User: The target is 5-carboxymethyl-2-hydroxymuconate isomerase from Ferrimonas balearica, and the binder is a 75-residue minibinder.

Target sequence: MPHLVLEYNEYLINDDALPGILTELHNSALASGEFSAGAIKVRALPVRQALVGGEPAPFAHLTLAILPGRNDATKDALSERLLETLHSVLPPVAAASVEIAELNHYRKWTAAD

Starting binder: MSANELAKELLKAVFYVAYYYPEVDDDKIKEEFLEFAKEFLEENGHPEAYEEFKKLLESIVKARKERKKRRKAKQ

This is the structural model for those sequences.
């Protein structure tokens, strides 16, 4: 755990560009020092339609889902780092946001159990 | 208006047509917006922003083609 989930207008990022963006998000989360590499899960969800101010617009939103327990300063630093990464990898005119979601109940399975 | 603000306005218009007029051909969107953007950026004092806008428009049109193709394959 963590999960990084990128939601984006489906026309904002083409298929050729997406793997590199996901890799950069993984690397950014890893560089924070908060997570082990094997625990980081990154995915993207193209959304068919999104409105900003009532109109279609270039938009992306990243959710970082983590367990509770980190203080506000750490969460602020994580969100700021990830927002800077989005700014560097998305088209320069894209509007972007990052939120941190704390998961109160979480369980996972891995194939090597 | 700055070059970034002009590019944002152009991209908003591209997204409007791309999403509200799904029947409009991708090559036509690209052709019409490239022609319009060249004049628009020159008239507003930022002809240097054209090449970056062209790259963004080409990426958007490519993504639209891929999403349409993917939807047809599921039918």

Where does the binder sit?

Advisor: Mostly on loops. Binder helix 1 lies against target N9 to L12 and P56 to P58. Helix 3 follows target Y8 to D16, including the acidic E10, D15 and D16, and also meets target P91 and P92. All structures and binding effects here are computed predictions, not measurements.

User: In the first round, how does R71F affect recognition of the target?

Advisor: Predicted recognition suffers. Binder R71, on helix 3, forms a salt bridge with target E10 and rests against target R48 despite their like charges. Phenylalanine has no reliably placed conformation, and losing the bridge probably outweighs any relief from repulsion. The starting binder remains the working design.

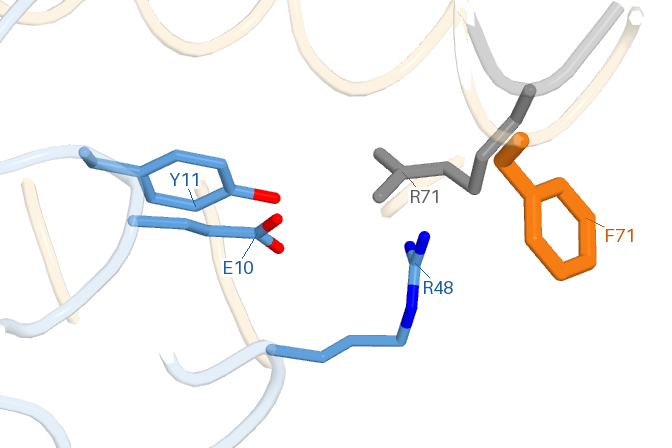
R71F beside target E10, Y11 and R48, with the old side chain gray, the new one orange and target residues blue. Dashes in these pictures mark polar contacts in a single prediction; the text counts only contacts that most of the models share.

User: Describe the change in predicted affinity from K8T+Y16K+E66Q.

Advisor: Predicted affinity rises. On helix 3, binder E66 puts a negative charge beside target D15, whereas neutral Q66 keeps the packing and hydrogen bonds to that residue's backbone. On helix 1, K16 lies against target E55, which Y16 only grazes, while position 8 stays marginal. Binder L11 and K12 gain contacts with target P92 and A94, respectively. Better charge matching is a plausible cause, but no single edit can take the credit. All three enter the working design.

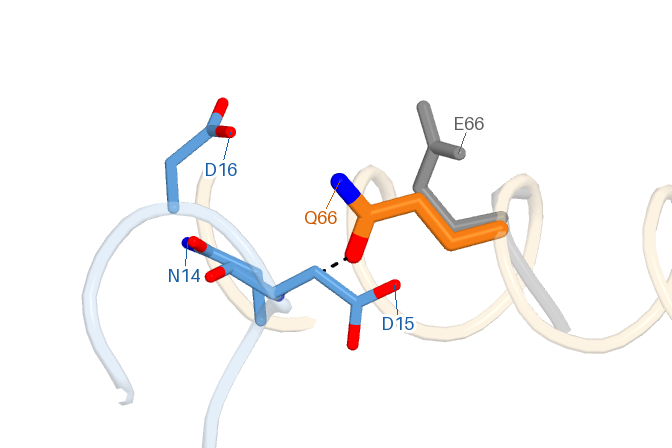
E66Q beside target N14, D15 and D16.

User: Does S59N weaken or strengthen the grip on the target?

Advisor: It weakens the predicted grip. Either side chain at this helix 3 position hydrogen bonds to target N14. Helix 1 gains some packing, but binder K62 leaves target N14, and binder Q66 and R67 lose hydrogen bonds to the target backbone at D15 and I13. Those losses may explain the drop. S59 stays.

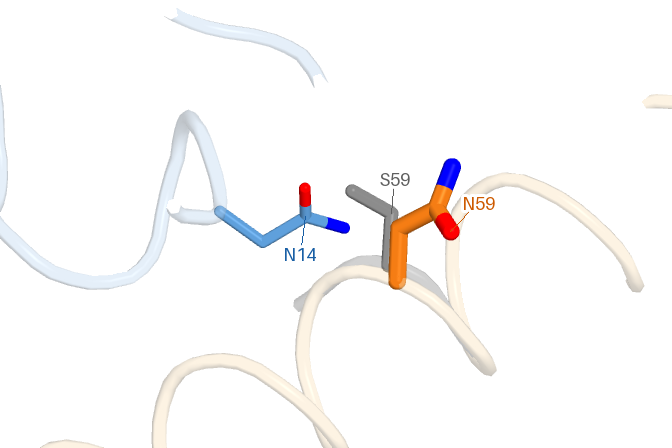
S59N beside target N14.

User: Which direction does affinity move with A18M?

Advisor: Upward, in the prediction. Binder A18, on helix 1, sits against target Y11, and so does methionine, whose longer, flexible side chain may cover the ring more fully. Binder Y19 also picks up target L51. A18M joins the working design.

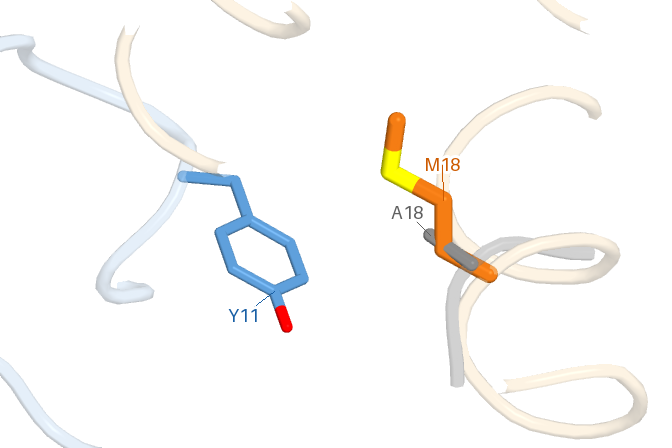
A18M beside target Y11.

User: What does Y20M+Q66Y+R70Y do to recognition?

Advisor: Predicted recognition suffers badly. Binder position 20 loses its packing against target P56, position 66 loses its hydrogen bond to the backbone of target D15, and position 70 loses its salt bridge to the same aspartate. Binder R67 gains a salt bridge to target E10 but gives up hydrogen bonds to the target backbone. Stripping D15 of partners looks costly, though the blame cannot be divided. None of these edits is kept.

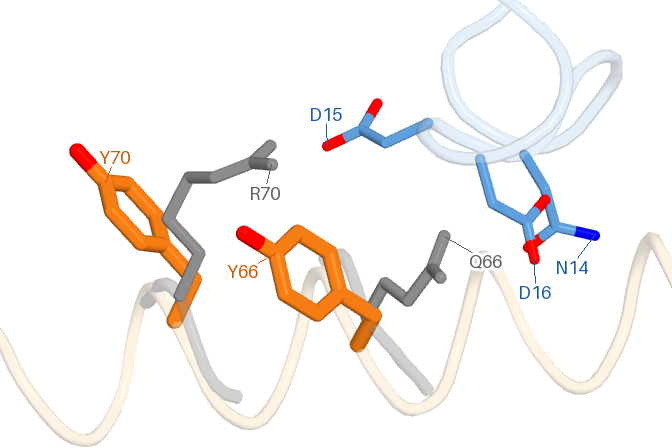
Q66Y+R70Y beside target N14, D15 and D16.

User: Describe how predicted affinity responds to A7L.

Advisor: Predicted affinity rises. Binder A7, on helix 1, rests against target P92, while leucine only brushes it, so the contacts do not explain the gain. A7L is carried forward.

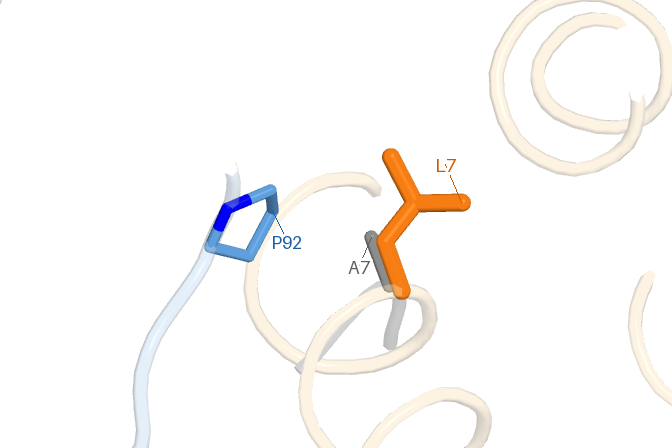
A7L beside target P92.

User: Is the grip weaker or stronger with F15Y?

Advisor: Much weaker, as modelled. Binder F15, on helix 1, nestles among target N9, Y11, L12, A57 and P58. Tyrosine hydrogen bonds to the backbone of target L12 but stops packing against Y11 and L12. Binder K62 also loses target N14, and binder R67 its bond to target I13. The site seems to fit a plain ring too closely to accept a hydroxyl. F15 stays.

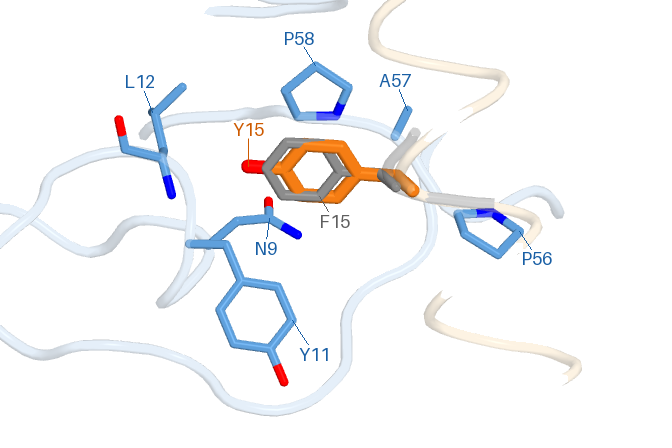
F15Y among target N9, Y11, L12, P56, A57 and P58.

User: Which way does Y19H move affinity?

Advisor: Nowhere; computed affinity stays put. Binder Y19, on helix 1, touches target Q49, L51 and P56. The smaller histidine ring keeps Q49 and P56, which may be enough, even though binder R67 also loses its hydrogen bond to target Y8. The working design keeps Y19.

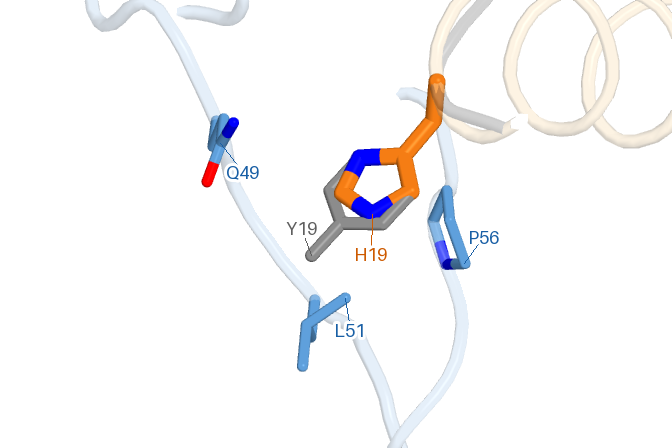
Y19H beside target Q49, L51 and P56.

User: How does S59N affect recognition in the current working design?

Advisor: Predicted recognition looks essentially the same. A hydrogen bond to target N14 remains, now from the backbone of binder N59, and binder K12 gains target P58. With L7 and M18 present, the neighbouring contacts survive, which may be why the earlier penalty is absent. The edit is not adopted.

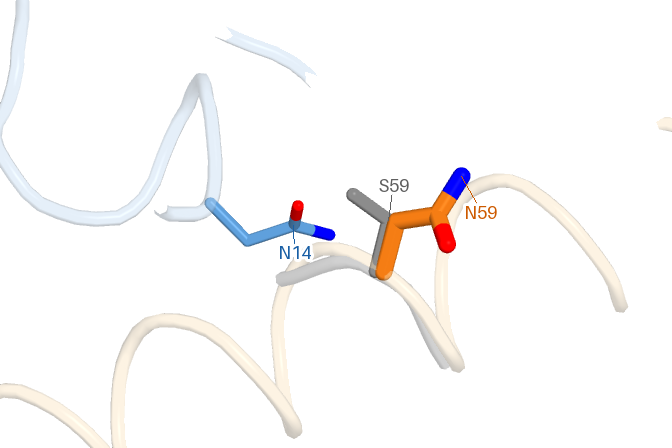
S59N next to target N14.

User: Describe what happens to predicted affinity with L7R.

Advisor: Predicted affinity falls. Binder L7 lightly touches target P92, and arginine makes no lasting contact. A nonpolar side chain may suit this spot near proline better, though so faint a contact is thin evidence. L7 stays.

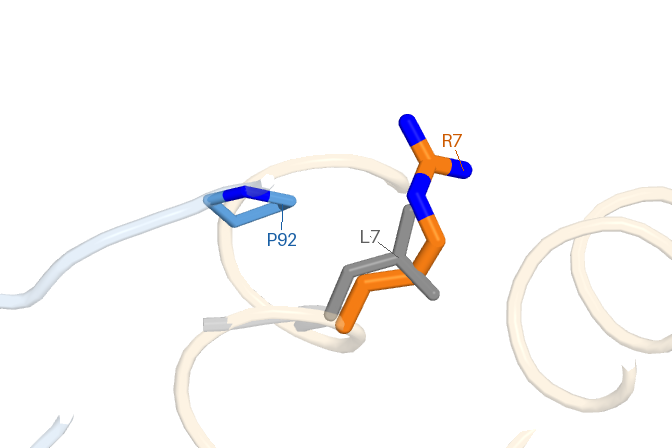
L7R beside target P92.

User: Does K74A loosen or tighten the grip?

Advisor: Neither; the modelled grip is essentially unchanged. Binder position 74, near the end of helix 3, has no stable contact with the target as either lysine or alanine. The working design keeps K74.

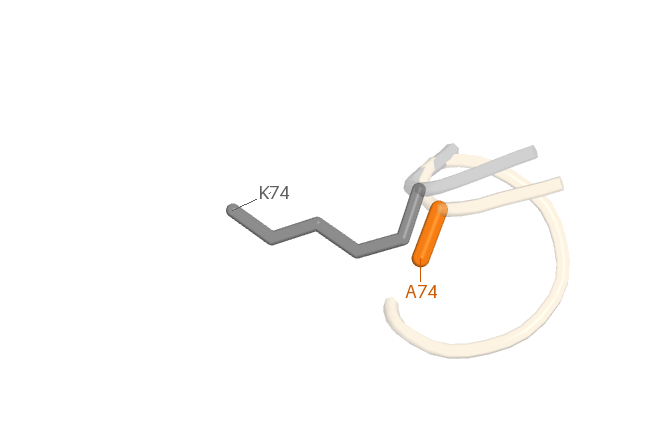
K74A, with no target residue near enough to draw.

User: Where does affinity go with R64Q?

Advisor: Sharply downward, by prediction. Binder R64, on helix 3, lies against target Y11. Glutamine does too, but binder R67 loses that ring and binder K62 loses target N14. Arginine's length and positive charge suit an aromatic partner and may help hold its neighbours in place. R64 stays.

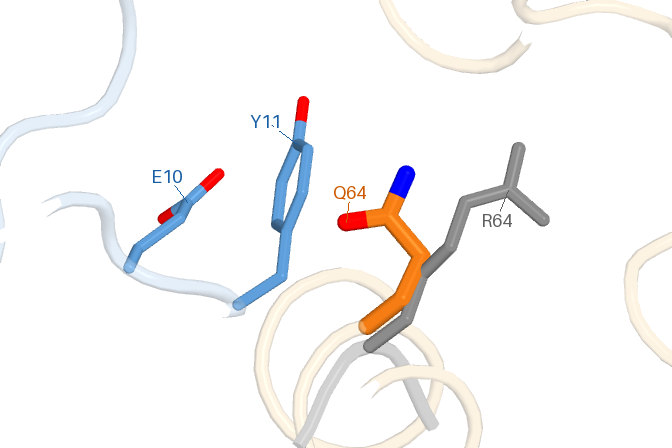
R64Q beside target E10 and Y11.

User: What is the effect of F15V on recognition?

Advisor: Predicted recognition suffers greatly. Valine keeps target Y11, A57 and P58 and adds P56, but loses N9 and L12. Binder K62 and R67 also lose packing against target N14 and Y11, respectively. Valine is probably too short, so with the tyrosine result, both size and a nonpolar ring tip appear to matter. F15 is retained.

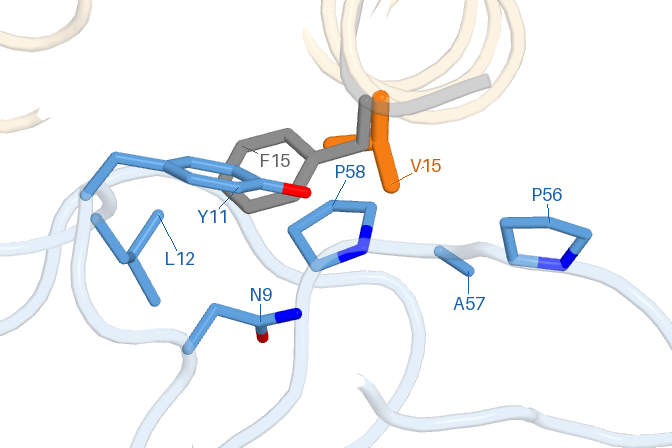
F15V among target N9, Y11, L12, P56, A57 and P58.

User: Describe the change in predicted affinity with N4Q+E35A+S59N.

Advisor: Predicted affinity holds steady. Binder position 4, on helix 1, skims target P92 before and after, and position 35, on helix 2, has no regular target partner. Binder N59 again replaces serine's hydrogen bond to target N14 with one from its backbone. The interface changes little, and none of the edits is kept.

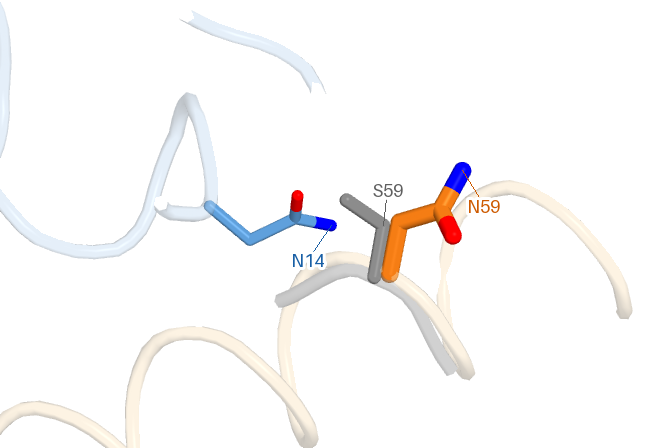
S59N with target N14.

User: Does N4Q alone weaken or strengthen the grip?

Advisor: Neither; the expected grip is about the same. The longer amide still only grazes target P92. Binder K12 gains target P58, as in several other neutral rounds, so that contact seems to add little. N4 stays.

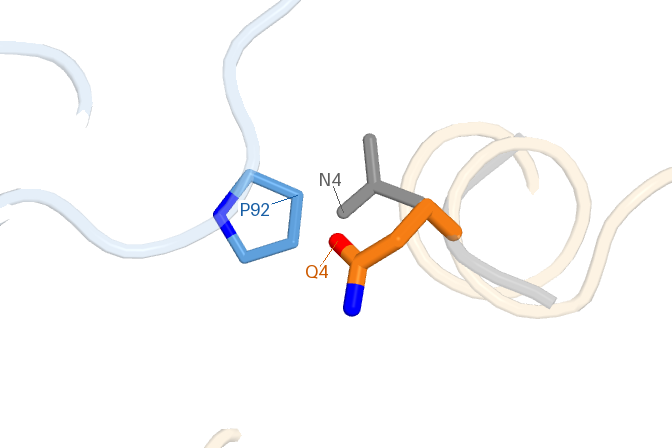
N4Q beside target P92.

User: Which direction does K55A take affinity?

Advisor: Nowhere; predicted affinity stays level. Neither lysine nor alanine at this helix 3 position engages the target consistently, so there is probably little to lose. The working design keeps K55.

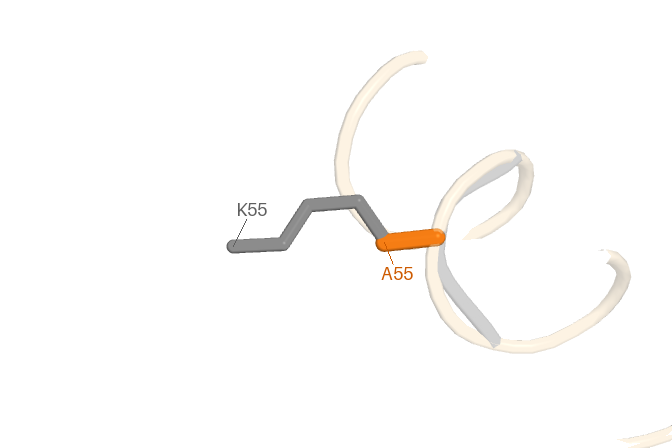
K55A, with no target residue within drawing range.

User: How does recognition respond to Q66W?

Advisor: Modelled recognition looks essentially the same. Tryptophan gives up glutamine's hydrogen bond and scarcely meets target D15. Binder A63 loses target N14, while binder R67 trades hydrogen bonds to target Y8 and I13 for a salt bridge to E10 and packing against P46. The gains may offset the losses, and glutamine's bond appears dispensable. Q66 stays.

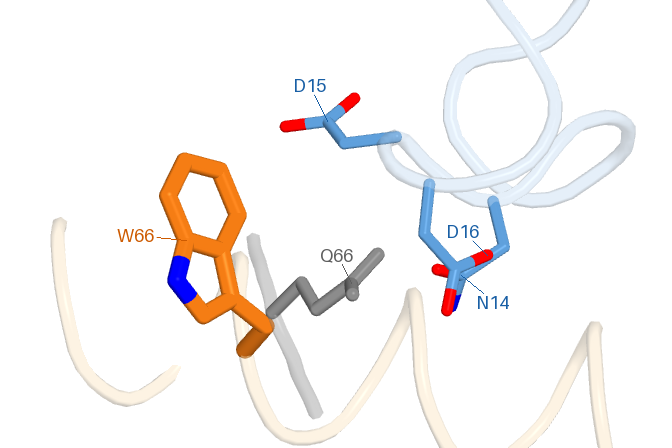
Q66W beside target N14, D15 and D16.

User: Describe the effect of R64F on predicted affinity.

Advisor: Predicted affinity falls steeply. Phenylalanine still meets target Y11, but binder K62 loses target N14, and binder Q66 and R67 lose hydrogen bonds to the target backbone at D15 and I13. New polar contacts from binder R67 and R71 do not rescue it. As with glutamine, merely touching Y11 seems insufficient to replace arginine. R64 is retained.

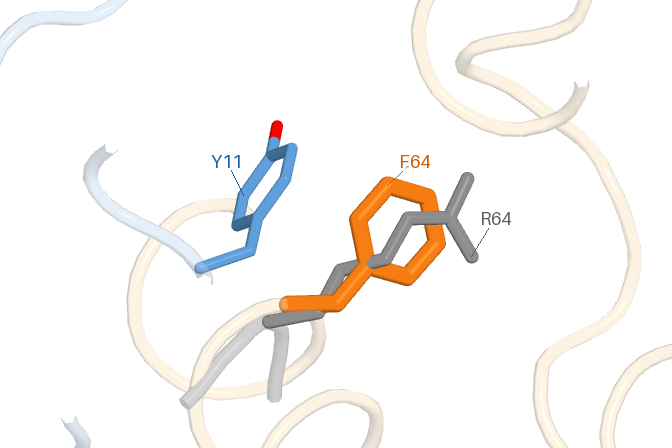
R64F beside target Y11.

User: Does L7N+S59I+Q66M weaken or strengthen the grip?

Advisor: It greatly weakens the predicted grip. Binder N7 and M66 lose touch with target P92 and D15, respectively, and I59 lacks serine's hydrogen bond to target N14. Despite new contacts from binder A63 and R67, binder L11 loses target P92, F15 loses target L12, and R67 loses its bond to target I13. Both helices appear unsettled, but no single edit can be blamed. None is kept.

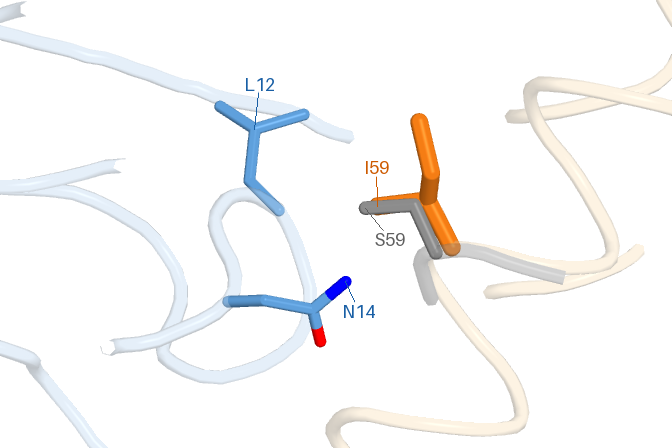
S59I beside target L12 and N14.

User: Which design comes out best overall?

Advisor: The working design with A7L+K8T+Y16K+A18M+E66Q. It is predicted to bind far better than the starting binder, and its interface is modelled with confidence.

Final binder: MSANELLTELLKAVFKVMYYYPEVDDDKIKEEFLEFAKEFLEENGHPEAYEEFKKLLESIVKARKQRKKRRKAKQ

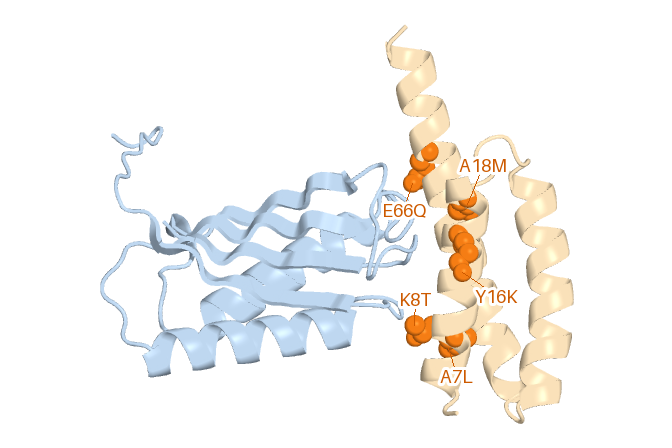
The whole final complex, with the target pale blue, the binder pale orange and side chains that differ from the start as orange spheres.

User: What does this target want from a binder?

Advisor: The predictions favor close packing around target Y11 and the nearby P56 to P58 loop. The clearest preferences are phenylalanine at binder position 15 and arginine at 64, where every replacement tried is much worse. Methionine is favored over alanine at binder 18, and leucine over alanine or arginine at 7, while either tyrosine or histidine serves at 19.

Around that core, the favored design matches the target's acidic residues with positive side chains: binder K16 with target E55, K62 with target D16, R67 and R70 with target D15, and R71 with target E10. Of these, only R71 is tested alone. It also has an uncharged residue at binder 66 and serine at 59 bonding to target N14, where asparagine is tolerated only in the later design. Edits at binder 4, 35, 55 and 74 make little difference.

The predictions argue against shrinking binder F15 or adding a hydroxyl to it, replacing R64 or R71 with neutral side chains, and removing several polar contacts to target N14 and D15 at once.